# Side-chain changes in a helical minibinder against toxin CcdB

## Sequences and site

Target, toxin CcdB from Spirochaetales: MGQFGIYQNKNALTKKAYPYLIDVQSSLLESLGTRLVVPMTEKAHFSDKIIKELNPTITIGGTEYIALVQQMAAIKKENMGKAIGECMNERQALLSAVDFLITGF

Starting minibinder, 82 residues: SPEFKAIITRQANLIEKWVLRQLKDQVKNADQRKKAEEVIRKIRELRRLLQDPGSSDEEIADAQEELNEATAQFWNAIIDSQ

A model of the two together, with the target as the first chain:
Amino acid sequence: MGQFGIYQNKNALTKKAYPYLIDVQSSLLESLGTRLVVPMTEKAHFSDKIIKELNPTITIGGTEYIALVQQMAAIKKENMGKAIGECMNERQALLSAVDFLITGF
Amino acid sequence: SPEFKAIITRQANLIEKWVLRQLKDQVKNADQRKKAEEVIRKIRELRRLLQDPGSSDEEIADAQEELNEATAQFWNAIIDSQ
């Protein structure tokens, strides 16, 4: 599962805060040893909205999460957990948020 | 590259703004405040590296990872107190 795949977070230090990661890396770079991921946290923990353009909502199994695009980072492929699905309807919002982070517009 | 540093600088600025808002609105105890201060310390360290022409991309990436881990520890403390 490549770009827009949703994965369990295997990092013991961060997985409570960020139980899922979403892969935003182009499939053309799939041979690299790292993936560019955005951490996701449960929306209910974040009652205050922070940056609406950067924190799109993604629903997983009936629960709403927010993608913390400002915390996008490369991680080693070996540290990615089990693939649990794909981001289906939120791809445009994710791409717009990533573009905003990269360009500032 | 200047573009890479600009992106990382933007991330640091956005994370700082977010953490400072949570300090104002969500922080309820000394442990949470200490962890928020650790995030701010990691942001300062990352900014120092970004401004130093001698810094390697690896040093900057390591500091970014430390910032992300500190940010997660802050949120763990917020979540644990709810």
């Amino acid at each position: 599962m490549g770009q827009f795949g949703i994965y369990q977070n295997k990092n013991a230090l961060t997985k409570k805060a960020y139980p899922y990661l979403i892969d935003v890396q182009s499939s053309l770079l799939e041979s690299l040893g790292t993936r560019l991921v955005v951490p996701m946290t449960e929306k209910a923990h974040f009652s205050d909205k922070i940056i609406k353009e950067l924190n799109p909502t993604i629903t997983i199994g009936g629960t709403e999460y927010i993608a913390l695009v400002q915390q996008m980072a490369a991680i080693k492929k070996e540290n990615m957990g089990k693939a649990i699905g794909e981001c289906m309807n939120e791809r445009q919002a994710l791409l717009s948020a990533v573009d905003f982070l990269i360009t500032g517009f | 590259s200047p573009e890479f540093k600009a992106i990382i600088t933007r991330q640091a600025n956005l994370i700082e703004k977010w953490v400072l808002r949570q300090l104002k609105d969500q922080v309820k105890n000394a442990d949470q405040r200490k962890k928020a201060e650790e995030v701010i310390r990691k942001i300062r360290e990352l900014r120092r590296l970004l401004q130093d022409p001698g810094s390697s991309d690896e040093e900057i990436a390591d500091a970014q990872e430390e910032l992300n881990e500190a940010t997660a520890q802050f949120w763990n403390a917020i979540i644990d107190s709810q």

The binder met CcdB mainly through helices 1 and 3. On helix 1, I7, R10 and Q11 lay against target L101, I102, G104 and the Q70–M72 backbone, while L14 and W18 covered hydrophobic residues including target L54 and F46. Helix 3 ran along target L13–Y18 and reached target H45. All structures and binding effects described here were computed, and none was observed experimentally.

Each candidate was made from, and compared with, the parent sequence, meaning the best design up to that point. Residues belong to the binder unless labelled as the target's.

## Helix 1 and its neighbors on helix 3

W18S+N76Y underperformed the starting sequence in silico. On helix 1, W18 had rested against target F46 and L68, whereas the small serine hydrogen-bonded to target D48. On helix 3, tyrosine kept N76's contact with target K16 but lacked its hydrogen bonds to the backbone of target L13 and A17. The salt bridge from D80 to target K16 and the bond from Q82 to target H45 also disappeared. Either change could have been responsible.

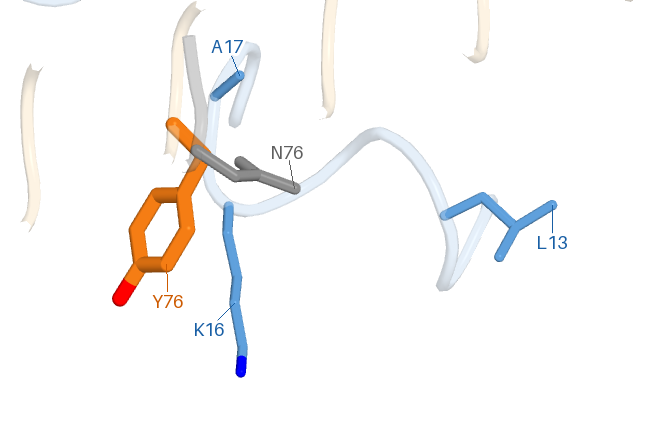
N76Y beside target L13, K16 and A17, with the old side chain in gray, the new one in orange and target residues in blue. Each close-up shows one of several predicted models, with close polar atoms joined by dashes; the text goes by what most predictions agree on, which may be fewer bonds.

With Q11A+Q22E, predicted binding was weaker. The Q11 amide had hydrogen-bonded to the backbone of target Q70 and M72, and the side chain had touched target L101. Alanine has no polar side chain and merely rested on target Q70. Position 22, further along helix 1, made no steady contact in either form, which made Q11A the likelier cause.

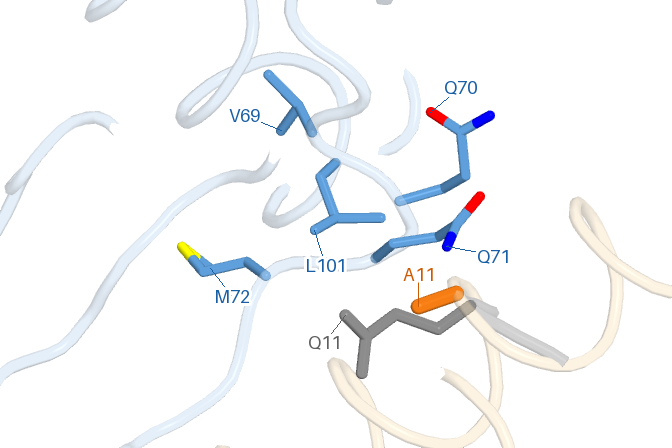
Q11A with target V69–M72 and L101.

Q11A+Q64N underperformed by a wide margin. Alanine again gave up the backbone hydrogen bonds, and shortening Q64 on helix 3 removed a marginal contact with target M72. L14 lost touch with target Q70, while N68 settled against target Q71. These small shifts did not clearly explain why the deficit exceeded that of the previous candidate.

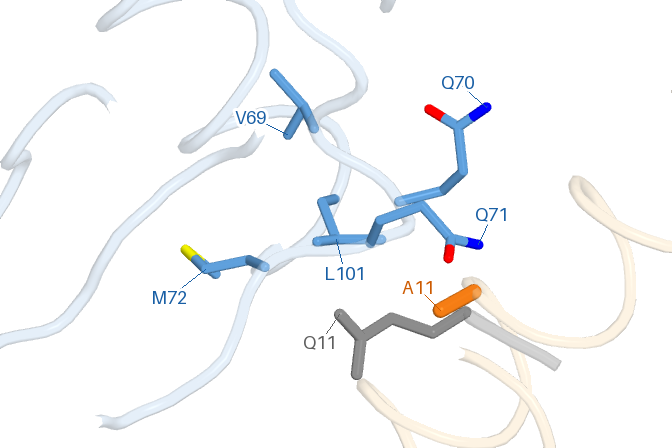
Q11A facing target Q70, M72, L101 and their neighbors.

## Around target L13, Y18 and F46

E69Y gave stronger predicted binding. The glutamate, on helix 3, had only grazed target N11, L13 and T14, but the tyrosine lay against target L13. An aromatic ring probably suited that leucine better than a carboxylate, which is costly to shield from water. E69Y was carried forward into the parent sequence.

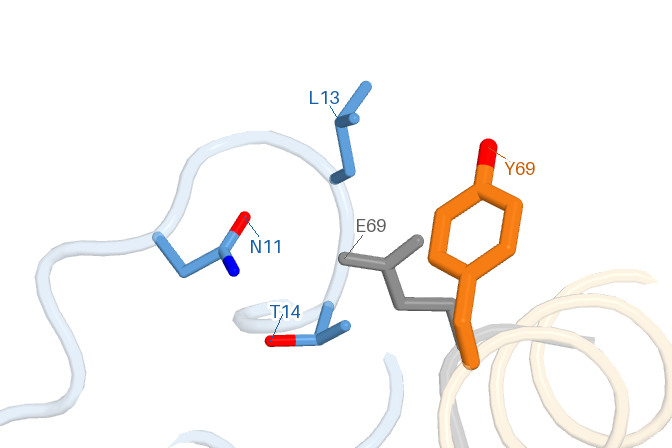
E69Y next to target N11, L13 and T14.

R21H+Q26H underperformed this new parent in silico. H21 reached target K49, where arginine had made no steady contact. Q26, however, had hydrogen-bonded to the backbone of target H45 and touched target S47, and histidine only skimmed target S47–K49. On helix 3, W75 gained contact with target Y18 but lost a hydrogen bond it made to target T41 in the parent, and N76 lost its bond to target L13. The polar losses appeared to outweigh the new packing.

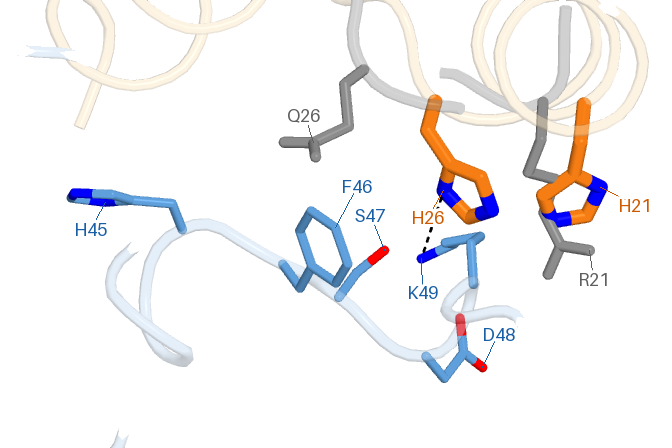
Q26H and R21H along target H45–K49.

Predicted binding was much weaker for Q22F+A72H, and the complex could not be modelled with confidence. Q22 had hardly reached target F46, whereas A72 on helix 3 sat directly against target T14 and Y18. Histidine may have been too large for that space, although the phenylalanine's contribution could not be separated.

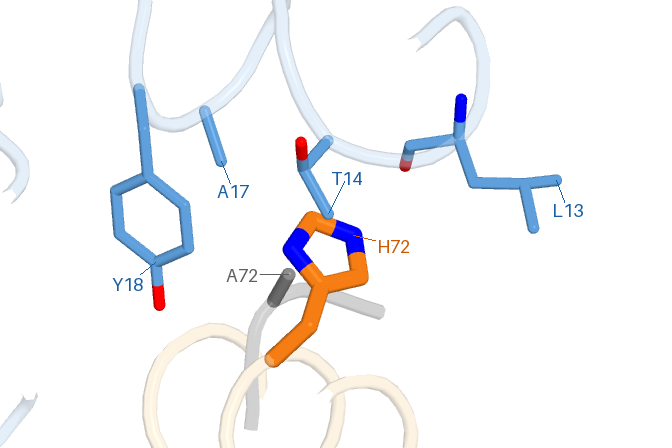
A72H with target L13, T14, A17 and Y18.

W18Y+N68L also underperformed heavily in silico. Tyrosine preserved the contact with target F46, and leucine on helix 3 rested on target Q71, which N68 had only brushed. The losses appeared elsewhere: Q11 left target L101, and W75 lost target A17 and its hydrogen bond to target T41 while gaining target Y18. The pair may have altered how the helices were seated, since the changed residues' own contacts explained little.

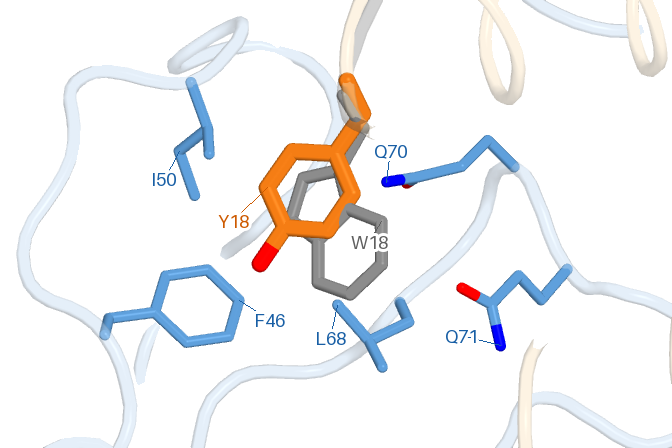
W18Y among target F46, I50, L68, Q70 and Q71.

## Target backbone and adjoining hydrophobic surfaces

R10F+Q11N made predicted binding far weaker. In the parent, R10 donated hydrogen bonds to the backbone of target L101 and I102 and touched target G104. The candidate adopted a different pose, with F10 against target M72 and I102. The shorter amide of N11 bonded to the backbone of target M72 and A74 and touched target L36 and A73. These contacts evidently did not make up for the original arrangement.

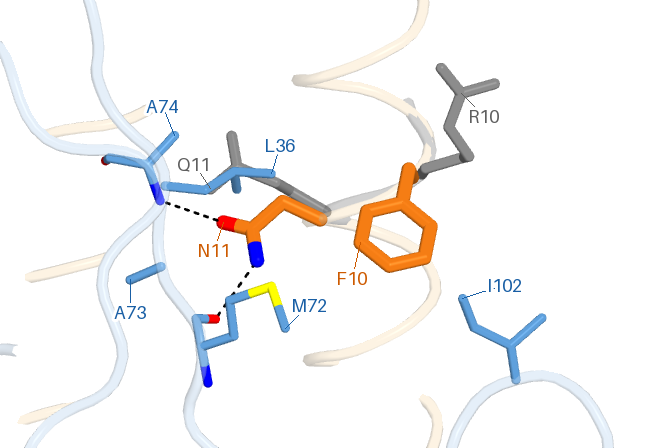
Q11N and R10F with target L36, M72, A73, A74 and I102, the old binder laid onto the new pose.

L14K alone underperformed severely, leaving no reliable model of the complex. The leucine had fitted against target L54 and Q70. Lysine would bring a charge to this largely hydrophobic surface, and the cost of removing water from it was a plausible cause.

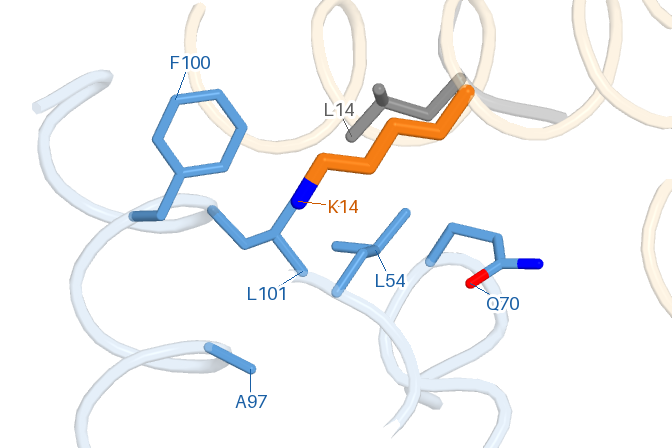
L14K near target L54, Q70, A97, F100 and L101, the variant laid onto the earlier design's pose.

For R10N+W75R, predicted binding was much weaker. Asparagine kept the hydrogen bond to target L101 but reached neither target I102 nor G104. W75 had spanned target A17, T41, H45 and F46, with its ring NH able to bond to the threonine. Arginine turned toward target Y18 and L68 and bonded to target Q71 instead. W18 also left target F46 for D48, and Q26 lost its bond to target H45, so both helices were disturbed.

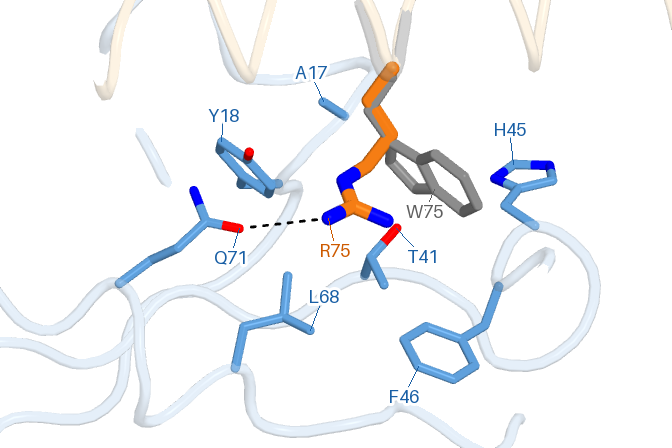
W75R with target A17, Y18, T41, H45, F46, L68 and Q71.

R10M+Q11E greatly underperformed in silico and yielded no trustworthy pose. Methionine cannot supply arginine's hydrogen bonds to the backbone of target L101 and I102. Glutamate has the shape of Q11 but lacks its amide NH₂. Losing neighboring donors together probably left target backbone carbonyls without partners.

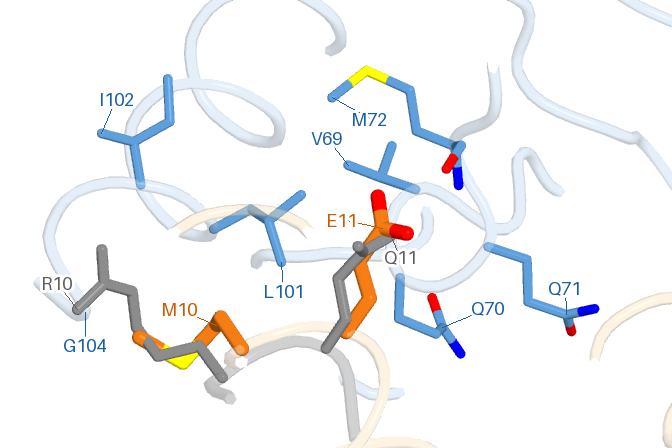
Q11E and R10M with target V69–M72, L101, I102 and G104.

The single change N76K left predicted binding far weaker. Lysine still touched target K16, now placing like charges close together, but did not bond to the backbone of target L13 and A17. I79 lost contact with target K16, and on helix 1, Q11 and L14 lost target L101 and Q70, respectively. As tyrosine had also failed to reproduce these bonds, the compact asparagine amide seemed to be what fitted here.

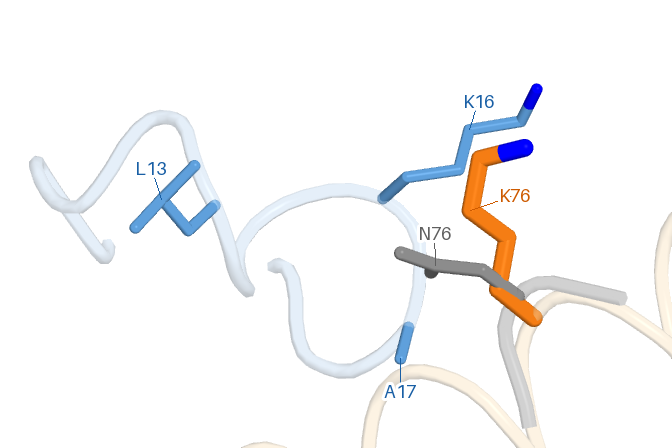
N76K beside target L13, K16 and A17.

Q11Y+N76L underperformed the parent by a large margin, and its placement on the target was uncertain. The changes removed the amides that bonded to target Q70 and M72 on one side and target L13 and A17 on the other. Leucine cannot form such bonds, and tyrosine's hydroxyl sits at the end of a bulky, rigid ring.

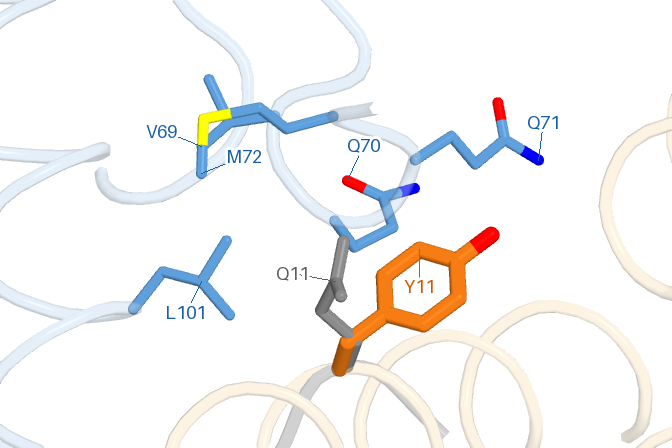
Q11Y near target V69–M72 and L101, the variant laid onto the earlier design's pose.

Much weaker binding was predicted for W18K+Q26L. Lysine exchanged W18's packing on target F46 for hydrogen bonds to target N55 and the backbone of target I50 and E53. Leucine could not keep Q26's bond to target H45, and W75 lost its hold on target A17 and its bond to target T41. The new polar contacts apparently did not compensate.

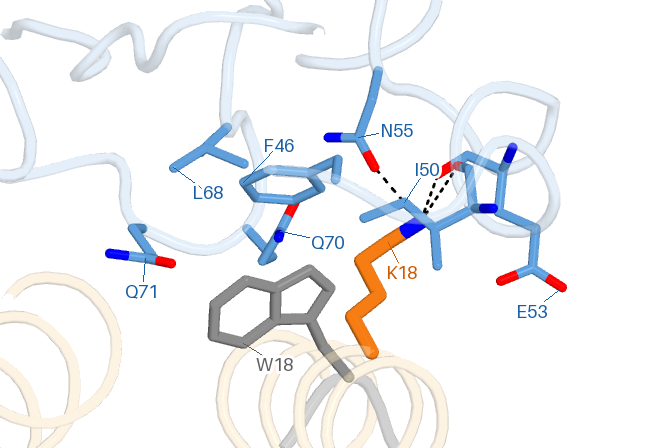
W18K with target F46, I50, E53, N55, L68, Q70 and Q71.

Q11V on its own underperformed sharply in silico. Valine retained the contact with target L101 but made no hydrogen bonds to the backbone of target Q70 and M72. This isolated position 11 and suggested that glutamine's value lay in those bonds, in agreement with the earlier replacements, though valine's poorer fit to a helix may have added to the cost.

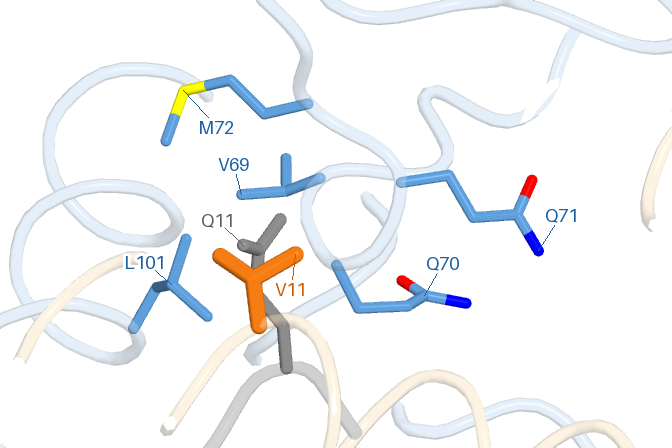
Q11V with target V69–M72 and L101.

## The surfaces near target Y18, K49 and L54

I43V+N68F outperformed the parent in silico. Position 43, on helix 2, had no steady target contact as either residue. N68 had only brushed target Q71 and A73, whereas phenylalanine lay against target Y18, A73 and I75, and the adjacent Y69 gained a hydrogen bond to target N11. The ring probably filled a hydrophobic patch that neither asparagine nor the earlier leucine had covered, although N68F was not tested alone. Both changes joined the parent sequence.

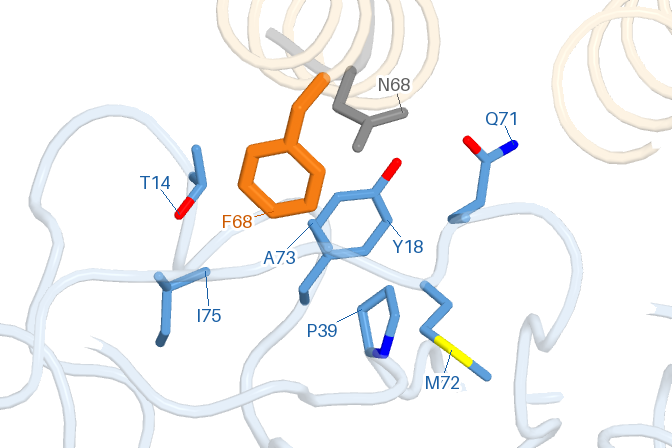
N68F with target T14, Y18, P39, Q71, M72, A73 and I75.

Against that parent, Q22E+Q26K showed weaker predicted binding. Position 22 traded a faint contact with target K49 for one with target S47. K26 kept the hydrogen bond to the backbone of target H45 and added packing on target S47, while Q11 gained contact with target Q70. The contacts did not account for the decline.

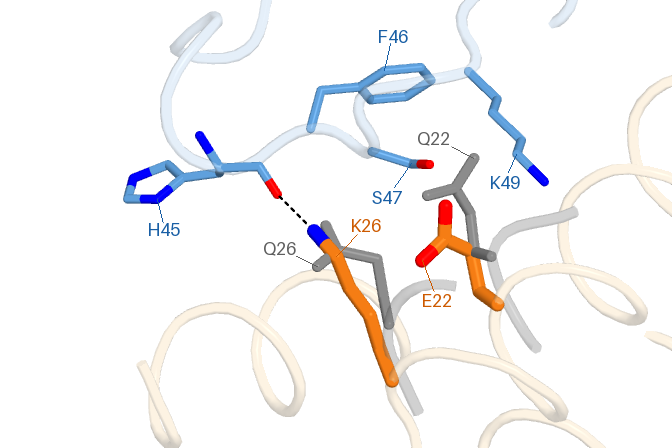
Q26K and Q22E with target H45, F46, S47 and K49.

L14I+Q22E underperformed in silico. In this parent L14 touched target L54 and F100; the differently branched isoleucine kept target L54 but met target Q70 in place of F100. E22 and W75 came against target K49, yet I15 lost target Q70, Y69 lost target L13, and Q26 lost its bond to target H45. Side-chain shape may have mattered at position 14, but Q22E shared the possible blame.

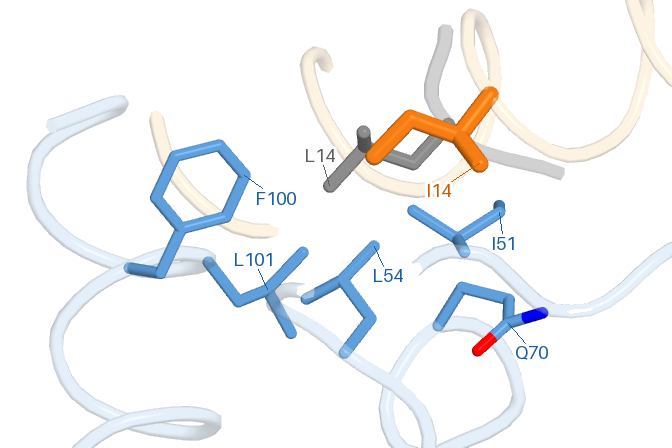
L14I among target I51, L54, Q70, F100 and L101.

With Q11A+W75L, predicted binding became far weaker. Alanine lacked the bonds to target Q70 and M72. Leucine touched target A17 and Y18 but lost the tryptophan's reach to target T41, H45 and F46, including the hydrogen bond. Q26's bond to target H45 and Q82's packing on it also went. New contacts from R10 to target L101 and from F68 to target P39 did not appear to offset these losses.

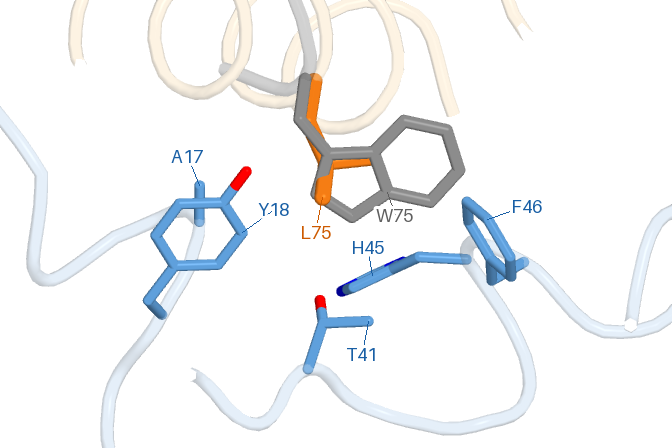
W75L with target A17, Y18, T41, H45 and F46.

## The resulting complex

The best design overall carried I43V+N68F+E69Y. Its predicted binding was much stronger than that of the starting sequence, and its interface was modelled with confidence.

Final sequence: SPEFKAIITRQANLIEKWVLRQLKDQVKNADQRKKAEEVIRKVRELRRLLQDPGSSDEEIADAQEELFYATAQFWNAIIDSQ

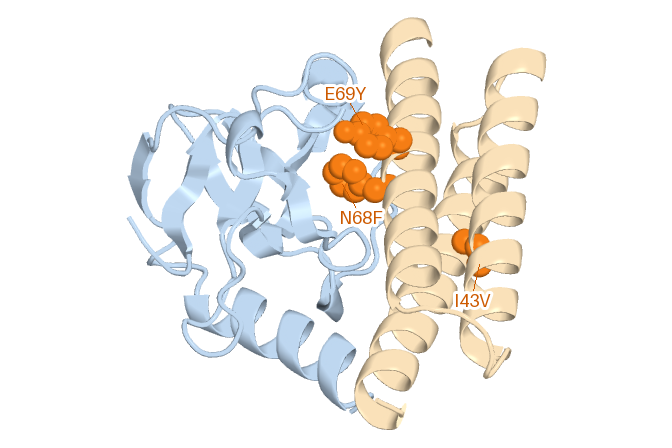
The whole final complex, with the target in pale blue, the binder in pale orange and the side chains that differ from the start as orange spheres.

## What CcdB wants from a binder

The predictions favored polar side chains matched to the target's exposed backbone: glutamine at position 11 for target Q70 and M72, and asparagine at 76 for target L13 and A17. Single changes supported both. Arginine at 10, bonded to target L101 and I102, and glutamine at 26, bonded to target H45, also appeared preferable, though they were changed only in pairs.

Around these, the models favored hydrophobic packing. Tyrosine at 69 covered target L13, and leucine at 14 met target L54 and F100. Evidence from paired changes pointed to phenylalanine at 68 for target Y18, A73 and I75, tryptophan at 18 for target F46, tryptophan at 75 for target A17, T41, H45 and F46, and a small residue at 72. The gains accompanied aromatic rings placed on helix 3 where polar residues had scarcely reached the target.

The predictions argued against lysine at 14 or 76, bulk at 72, replacing either interface tryptophan, and giving up backbone hydrogen bonds for packing alone. A new contact was seldom enough when established ones were lost with it.